# Reading a nanobody interface, swap by swap

The target is a NucA/NucB deoxyribonuclease domain-containing protein from Actinomycetes, possibly a single domain of it: MKYPETAQHVEEAQSGISWRGEERREQQQPSDLTIDRDGASENRKQSLHGIPTRGAEKLDRDEYPPAMFEEGGLGASVKYIDRSDNRGAGSSMKGQLTGLDNGEHVTVVTG

The starting binder is a nanobody: DVQLQASGGGSVQAGGSLRLSCVASQNINSLYAIGWYRQVPGSQRERVALIGSALIYAAGSVEGRFTISRDNAKNSIYLQMNNLKPEDSAVYYCRAYTSGGYWGQGTQVTVSS

In silico complex, binder last:
């Protein structure tokens, strides 16, 4: 597994375990997502509201579903994960989505 | 450059199944994505299915009927095509994405009524 913390967060969220920072919640997130790059900034604002940064600890606030999907934003799972893991997984996801348009559907998988 | 070799095309009746294979010259884990396009004469190539390390795409017209998969040890991807329809008839091409796009040779799929 190349990005194990991101993969664990995705698996947890898809199986019914969501996060608000360090707080665990029973909430399932979808695996079938719709691309919406234009909504990403607002989604990120909504999902991260009230969850402090932990940059000094080299942790990022990882979102599932990611903000660039329609299903992101309010209600998304937000978990602290290692910064390097989060940035690597994000860059990999961007590459995998190359050439796909807003409105197209993808399935996010682990492993 | 990535070289791609597609195979598995053929003729079947509507409702039938075929499995396409594509072998890559590079480790497919180093690619952003790899997948299948198809083309009928006179039309542009259309995206059918893609697979990356963390996502799968399938066109709406084939969703639930076609399944893309990979075998990293063989540097190969497969397209399992079930419940084939005459409109699925096309030349199918494997394509790999890195910083650019690379195409394989086509393989013909023909679905008769």
């Amino acid at each position: 597994m190349k990005y194990p913390e991101t993969a664990q967060h995705v698996e947890e969220a898809q199986s019914g375990i969501s996060w608000r920072g360090e707080e665990r919640r029973e909430q399932q997130q979808p695996s079938d997502l719709t691309i919406d790059r234009d909504g990403a900034s607002e989604n990120r604002k909504q999902s991260l509201h009230g969850i402090p940064t932990r940059g000094a600890e080299k942790l990022d606030r990882d979102e599932y579903p990611p903000a660039m999907f329609e299903e992101g934003g309010l209600g998304a799972s937000v978990k602290y994960i290692d910064r390097s893991d989060n940035r690597g997984a994000g860059s990999s996801m961007k590459g995998q989505l190359t050439g796909l348009d807003n409105g197209e559907h993808v399935t996010v998988v682990t492993g | 450059d990535v070289q791609l070799q597609a195979s598995g095309g053929g003729s079947v009746q509507a409702g039938g199944s075929l499995r396409l294979s594509c072998v890559a010259s590079q480790n497919i884990n180093s690619l952003y994505a790899i997948g299948w396009y198809r083309q009928v004469p006179g039309s542009q190539r259309e995206r059918v299915a893609l697979i990356g390390s963390a996502l799968i795409y399938a066109a709406g017209s084939v969703e639930g009927r076609f399944t893309i998969s990979r075998d990293n040890a063989k540097n190969s991807i497969y397209l399992q095509m079930n419940n084939l329809k005459p409109e699925d008839s096309a030349v199918y091409y494997c394509r790999a994405y890195t910083s650019g796009g690379y195409w394989g040779q086509g393989t013909q799929v023909t679905v008769s009524s």

The site runs from a target helix (S91 to Q96 and L97), through a loop (T98 to L100), into a strand (E104 to V108) and on to V109. The nanobody, numbered sequentially along its chain, meets it mostly through CDR2. Binder S53, A54 and L55 hydrogen-bond to target Q96, while the backbones of A54 and I56 pair with those of target V109 and T107. Binder Y57 and framework R47 both reach target L100 and E104, and Y32 of CDR1 rests on target G95.

All structures and outcomes here come from computational prediction of the interface, and none is measured. Each mutant is compared with the baseline, the best design so far.

## 1. Y57→W

What happens if this CDR2 tyrosine becomes tryptophan? Predicted affinity is far lower, and the mutant has no reliable pose. Y57 lies against target L100 and E104 and hydrogen-bonds to the latter. Tryptophan is still aromatic, but it is bulkier and lacks the hydroxyl, so the fit, the hydrogen bond or both may be lost.

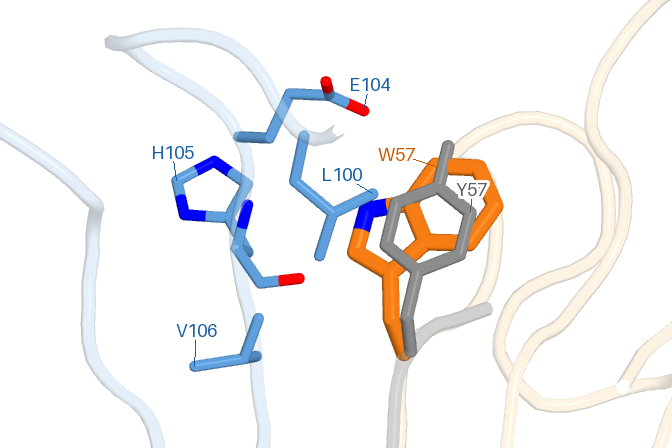
Y57→W beside target L100, E104, H105 and V106, with the old side chain gray, the new one orange and target residues blue. Each close-up shows one of several predicted models, with close polar atoms joined by dashes; the text goes by what most predictions agree on, which may be fewer bonds.

## 2. Y32→W

How does the same exchange fare in CDR1? It is predicted to be neutral, and Y32 stays. The larger ring keeps the packing on target G95 and extends to target T98, but the added contact brings no evident gain.

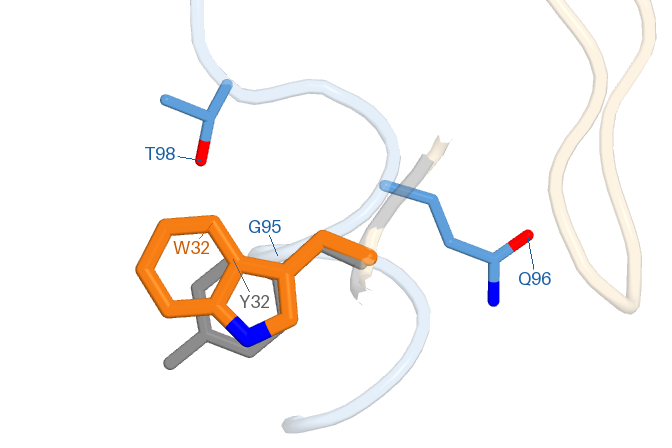
Y32→W with target G95, Q96 and T98.

## 3. Y32→K

What about a flexible, positively charged lysine there? The modelled interface is about as good as before, so the baseline stands. K32 lies on target G95 as the tyrosine does. Glycine has no side chain, and its exposed stretch of helix can apparently accept an aliphatic chain as readily as a ring.

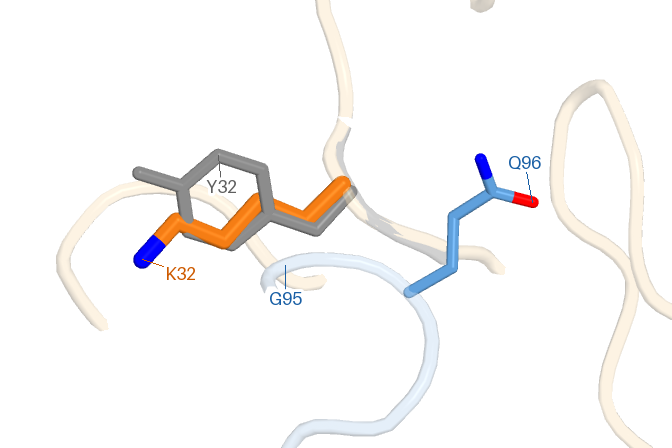
Y32→K with target G95 and Q96.

## 4. I56→L and Y57→I

How do two aliphatic swaps in CDR2 fare together? The calculation strongly disfavors them and finds no convincing placement for the binder. In the baseline, I56 pairs with the backbone of target T107 and packs on V109. Leucine moves the side-chain branch at that position, while isoleucine at 57 cannot hydrogen-bond to target E104. Either change could be responsible.

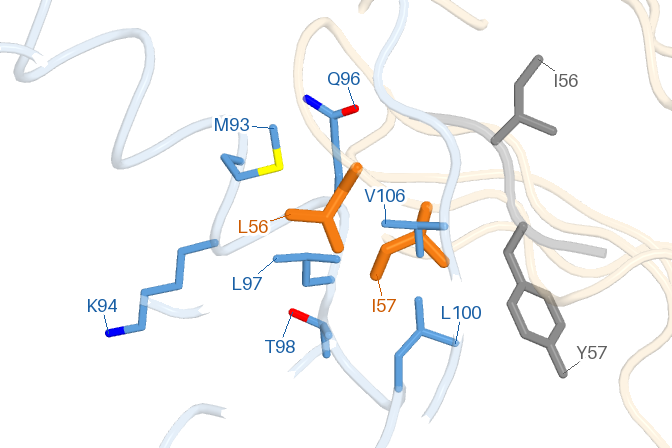
I56→L and Y57→I, laid onto the baseline pose, near target residues including M93, Q96, L97, L100 and V106.

## 5. Y32→T

What does a small polar threonine do at position 32? Predicted affinity is essentially unchanged, and the swap is not kept. T32 touches target G95 and also Q96. With tryptophan, lysine and threonine all matching tyrosine, this contact seems to depend little on size.

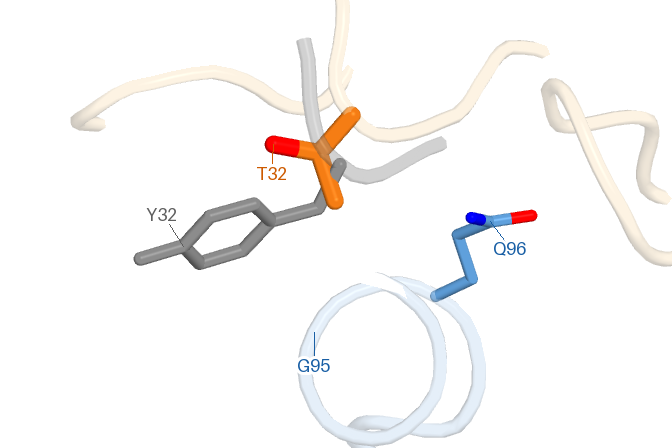
Y32→T with target G95 and Q96.

## 6. A33→G

What follows from removing the methyl group next door in CDR1? The swap is computed to be unfavorable. Neither alanine nor glycine makes a lasting contact with the target, so contacts do not explain the loss. Glycine may loosen the nanobody's backbone here.

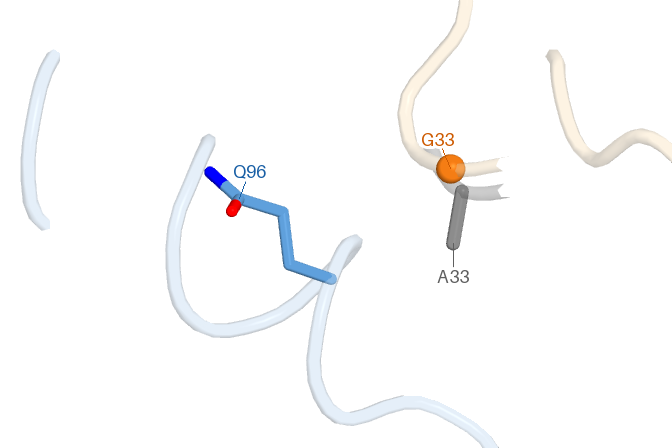
A33→G with target Q96.

## 7. S53→E and Y57→D

How does CDR2 respond to two acidic residues? The pair is predicted to be strongly deleterious, leaving no dependable pose. Baseline S53 hydrogen-bonds to target Q96 through both backbone and side chain, an arrangement that a longer glutamate might disrupt. Aspartate at 57 would bring negative charge toward target E104. Both are plausible costs, and this mutant cannot separate them.

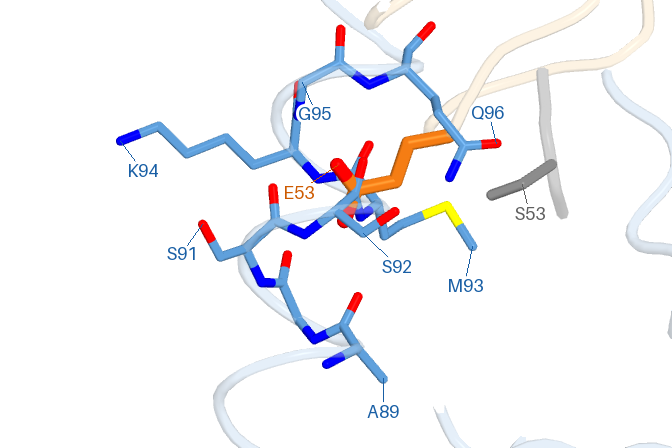
S53→E, laid onto the baseline pose, beside target residues A89 through Q96.

## 8. A33→Y and G52→S

What if two small residues, in CDR1 and CDR2, both grow? The modelled interface deteriorates. Where A33 has no stable contact, Y33 hydrogen-bonds to the backbone of target T98. Where G52 only grazes target Q96, S52 packs against it and hydrogen-bonds to it. Binder Y97 also comes to rest on target T98.

However, the backbone hydrogen bond from binder L55 to target Q96 disappears. The new contacts may come at the expense of CDR2's original seating.

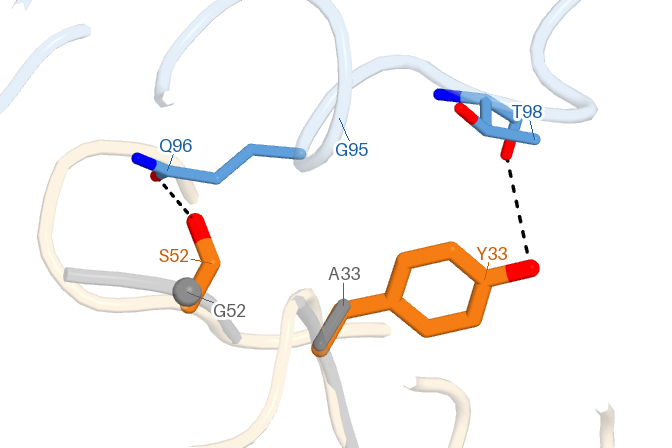
A33→Y and G52→S with target G95, Q96 and T98.

## 9. L55→W

What does tryptophan do in the middle of CDR2? Predicted affinity drops steeply, and no pose can be trusted. L55 sits among target M93, Q96, L97 and V106, in a largely hydrophobic recess between helix and strand. The rigid indole is probably too large for that space.

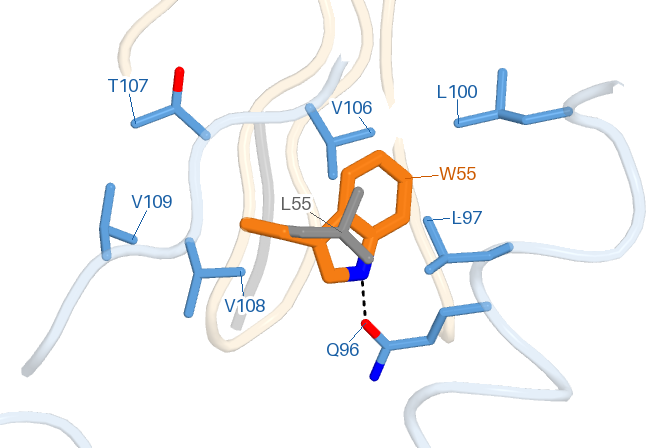
L55→W with target Q96, L97, L100 and V106 through V109.

## 10. L55→R and Y57→K

How do two positive charges fare in CDR2? They are computed to be highly unfavorable, and the binder has no well-defined position. Lysine at 57 might complement target E104, but arginine at 55 would bring a charge among M93, L97 and V106, where the leucine packs. Burying that charge is a likely cost, though the swaps are not separated here.

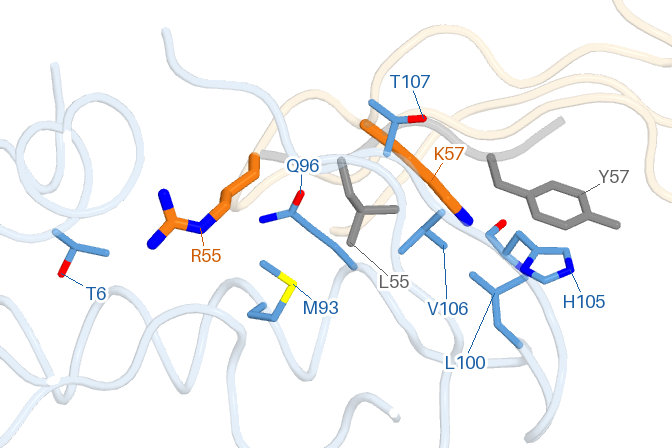
L55→R and Y57→K, laid onto the baseline pose, near target residues including M93, Q96, L100 and V106.

## 11. A58→N and T98→K

What comes of an asparagine in CDR2 together with a lysine at the binder's own position 98, in CDR3? The calculation favors this mutant, and both swaps enter the baseline. Neither position holds a steady contact with the target before or after. The contacts therefore leave the gain unexplained, and it cannot be assigned to either swap alone.

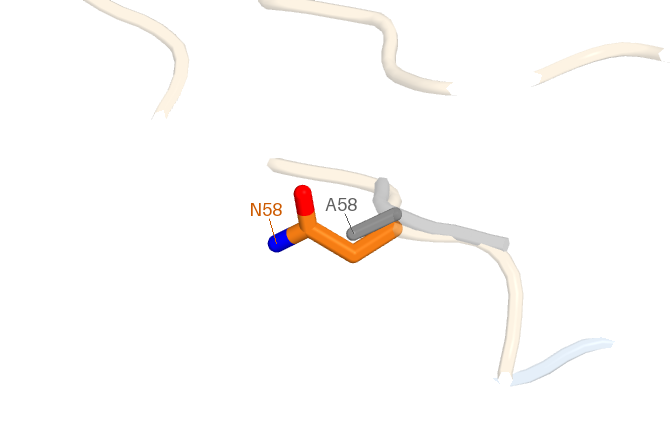
A58→N, with no target residue close enough to be drawn.

## 12. L55→I

What happens when leucine 55 becomes its isomer? Predicted affinity is higher, and I55 is carried forward. In the current baseline, L55 packs on target M93, Q96, L97, V106 and V108. Isoleucine keeps M93, Q96 and L97, along with the backbone hydrogen bond to Q96, but not the valines.

The gain evidently does not come from broader contact. Isoleucine branches at the β-carbon and favors extended backbones, which may steady this stretch of CDR2 against the target strand.

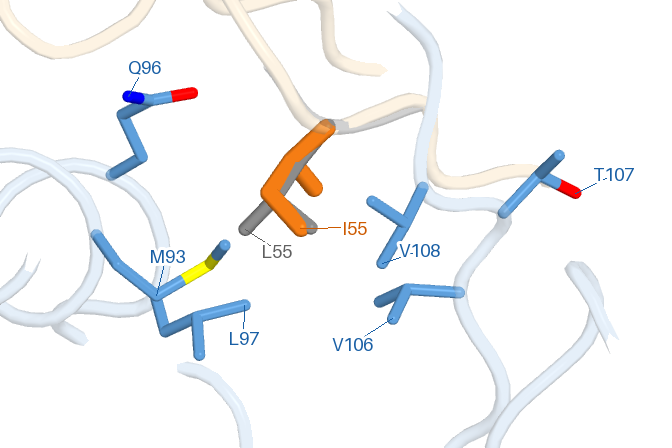
L55→I with target M93, Q96, L97, V106, T107 and V108.

## 13. A33→L and I56→Q

How does a hydrophobic swap in CDR1 combine with a polar one in CDR2? The modelled interface deteriorates sharply. L33 only brushes target Q96, as A33 does. Q56 keeps the backbone pairing with target T107 and the packing on V109, and binder R47 even gains a salt bridge to target D101.

These contacts do not account for the drop. A polar glutamine may be a poorer partner for V109, but the leucine could also contribute.

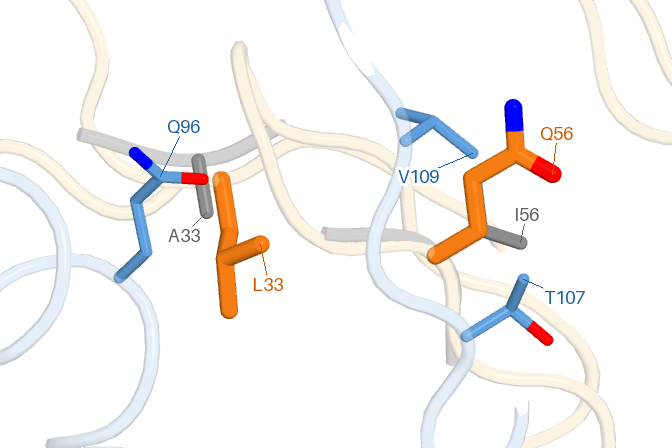
A33→L and I56→Q with target Q96, T107 and V109.

## 14. I56→L

What does the isomer swap at position 56 do by itself? It is predicted to be strongly deleterious. The pose shifts, and the backbone pairing with target T107 and packing on V109 give way to glancing contacts with Q96 and T107 through V109. Binder R47 loses its hydrogen bond to the target G99 backbone and its salt bridge to E104, and binder Y57 no longer packs on E104.

The β-branched isoleucine probably helps hold CDR2 in register with the strand. Both leucine and glutamine lack that branch.

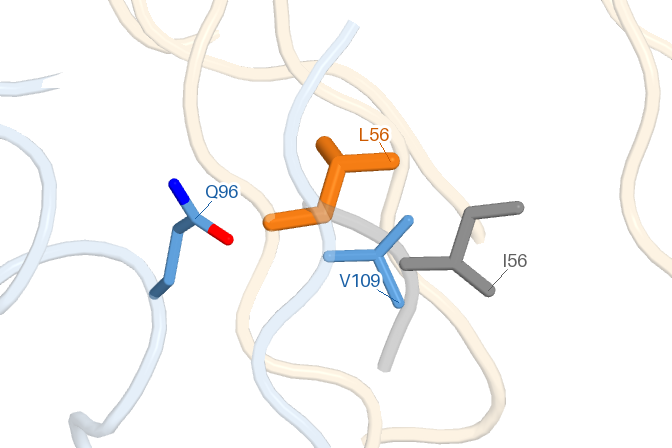
I56→L with target Q96 and V109, the old binder laid onto the new pose.

## 15. A33→Q

How does glutamine fare at position 33? The swap is computed to be favorable and joins the baseline. Alanine scarcely reaches target Q96, whereas Q33 packs on it and hydrogen-bonds to the backbone of target Q96 and T98.

A slender side chain with an amide tip seems well suited to the exposed backbone at the end of the helix. Glycine and leucine have no such polar tip, and tyrosine, which also reaches target T98, is bulkier and was tried only alongside G52→S.

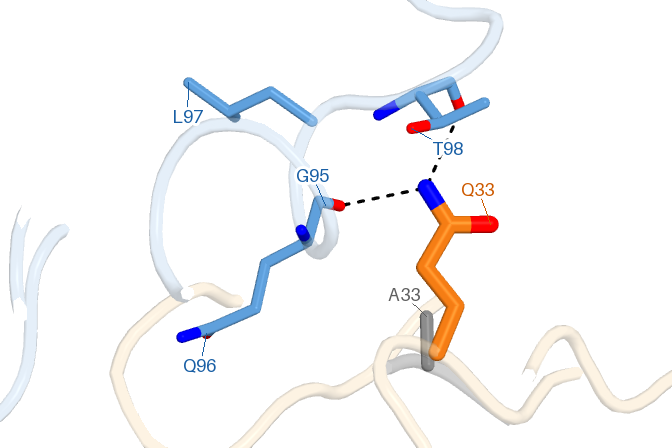
A33→Q with target G95, Q96, L97 and T98.

## 16. Y57→K

What does lysine at 57 do on its own? Predicted affinity is lower, so the tyrosine stays. Y57 now packs on target L100, E104 and V106 and hydrogen-bonds to E104. K57 forms a salt bridge with E104 and a hydrogen bond to the H105 backbone, but gives up L100. Binder I55 also loses its packing on target Q96, L97 and V106, the last of which it reaches in the current baseline.

The charge pair apparently cannot repay the lost packing.

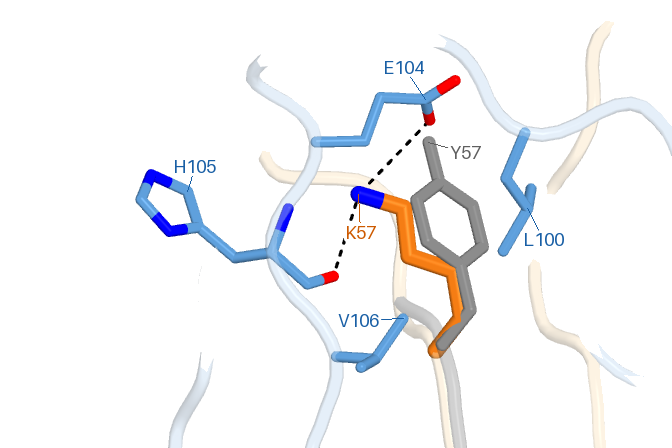
Y57→K with target L100, E104, H105 and V106.

## 17. N29→E

What about an acidic residue earlier in CDR1? It is predicted to be neutral and is not adopted. Neither asparagine nor glutamate engages the target consistently, so the new charge probably just faces solvent.

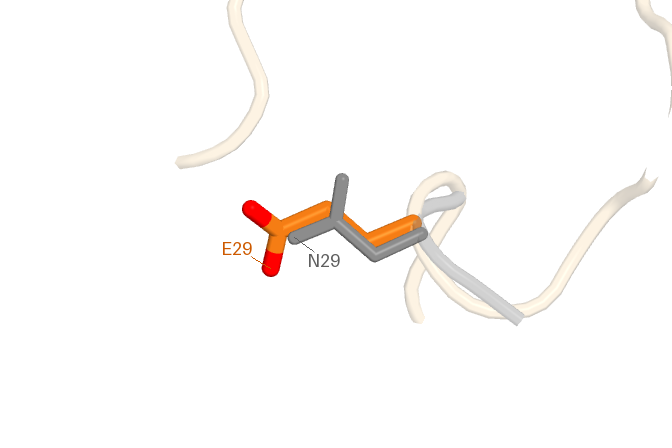
N29→E, with no target residue near enough to be drawn.

## 18. Y32→D and Y57→K

What happens when aspartate at 32 accompanies lysine at 57? The calculation strongly disfavors the pair, and the baseline stands. Y32 by now rests on target S92 and G95, while D32 keeps only G95. K57 again bonds to target E104 and the H105 backbone, and this time retains packing on L100 as well as V106.

Because Y57→K alone costs less on the same baseline, the aspartate seems to add to the penalty. Position 32 may tolerate a short acidic side chain poorly, at least in this combination.

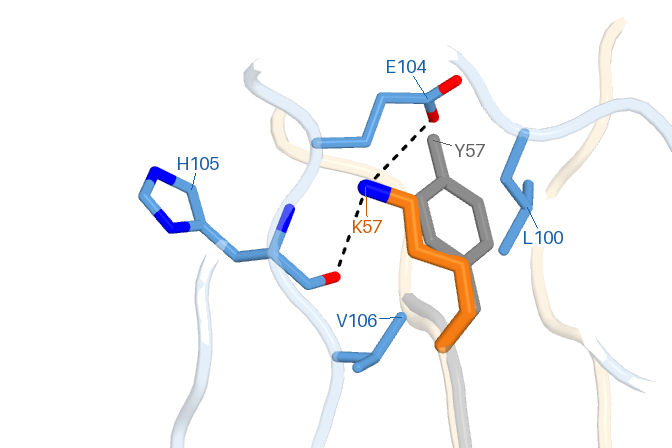
Y57→K in the double mutant, with target L100, E104, H105 and V106.

## What this target wants

The best design carries A33→Q, L55→I, A58→N and T98→K: DVQLQASGGGSVQAGGSLRLSCVASQNINSLYQIGWYRQVPGSQRERVALIGSAIIYNAGSVEGRFTISRDNAKNSIYLQMNNLKPEDSAVYYCRAYKSGGYWGQGTQVTVSS

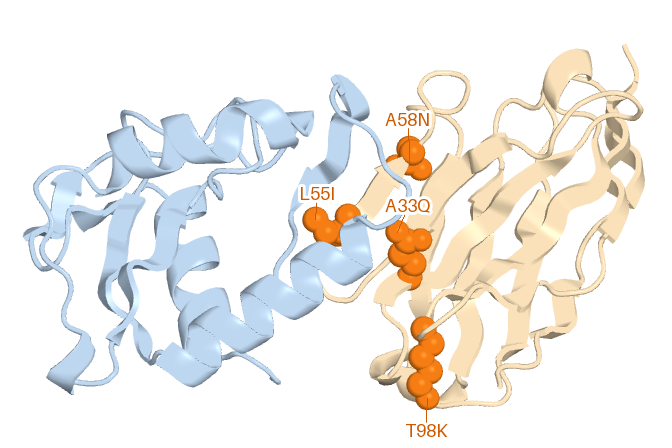
The whole final complex, with the target pale blue, the binder pale orange and side chains that differ from the start as orange spheres.

Its predicted affinity is far higher than that of the start, and its interface is modelled with confidence.

The predictions favor a binder whose CDR2, from S53 to Y57, lies along the target strand and hydrogen-bonds to target Q96. Position 55 suits a compact hydrophobic side chain against target M93, L97 and V106, with isoleucine the best of those tried. Position 56 favors isoleucine for pairing with target T107 and packing on V109. At 57, tyrosine combines packing on target L100 and V106 with a hydrogen bond to E104, beside the salt bridge from binder R47.

Around that core, the predictions favor glutamine at 33 to meet the backbone of target Q96 and T98. Binder N58 and K98 help as a pair for reasons the contacts do not reveal, while position 29 and, within limits, position 32 leave room for variation.

The calculations argue against tryptophan at 55 or 57, leucine at 56, glycine at 33, charged replacements in the CDR2 core and probably aspartate at 32. Here, a new hydrogen bond or salt bridge is predicted to help only when CDR2 keeps its existing fit.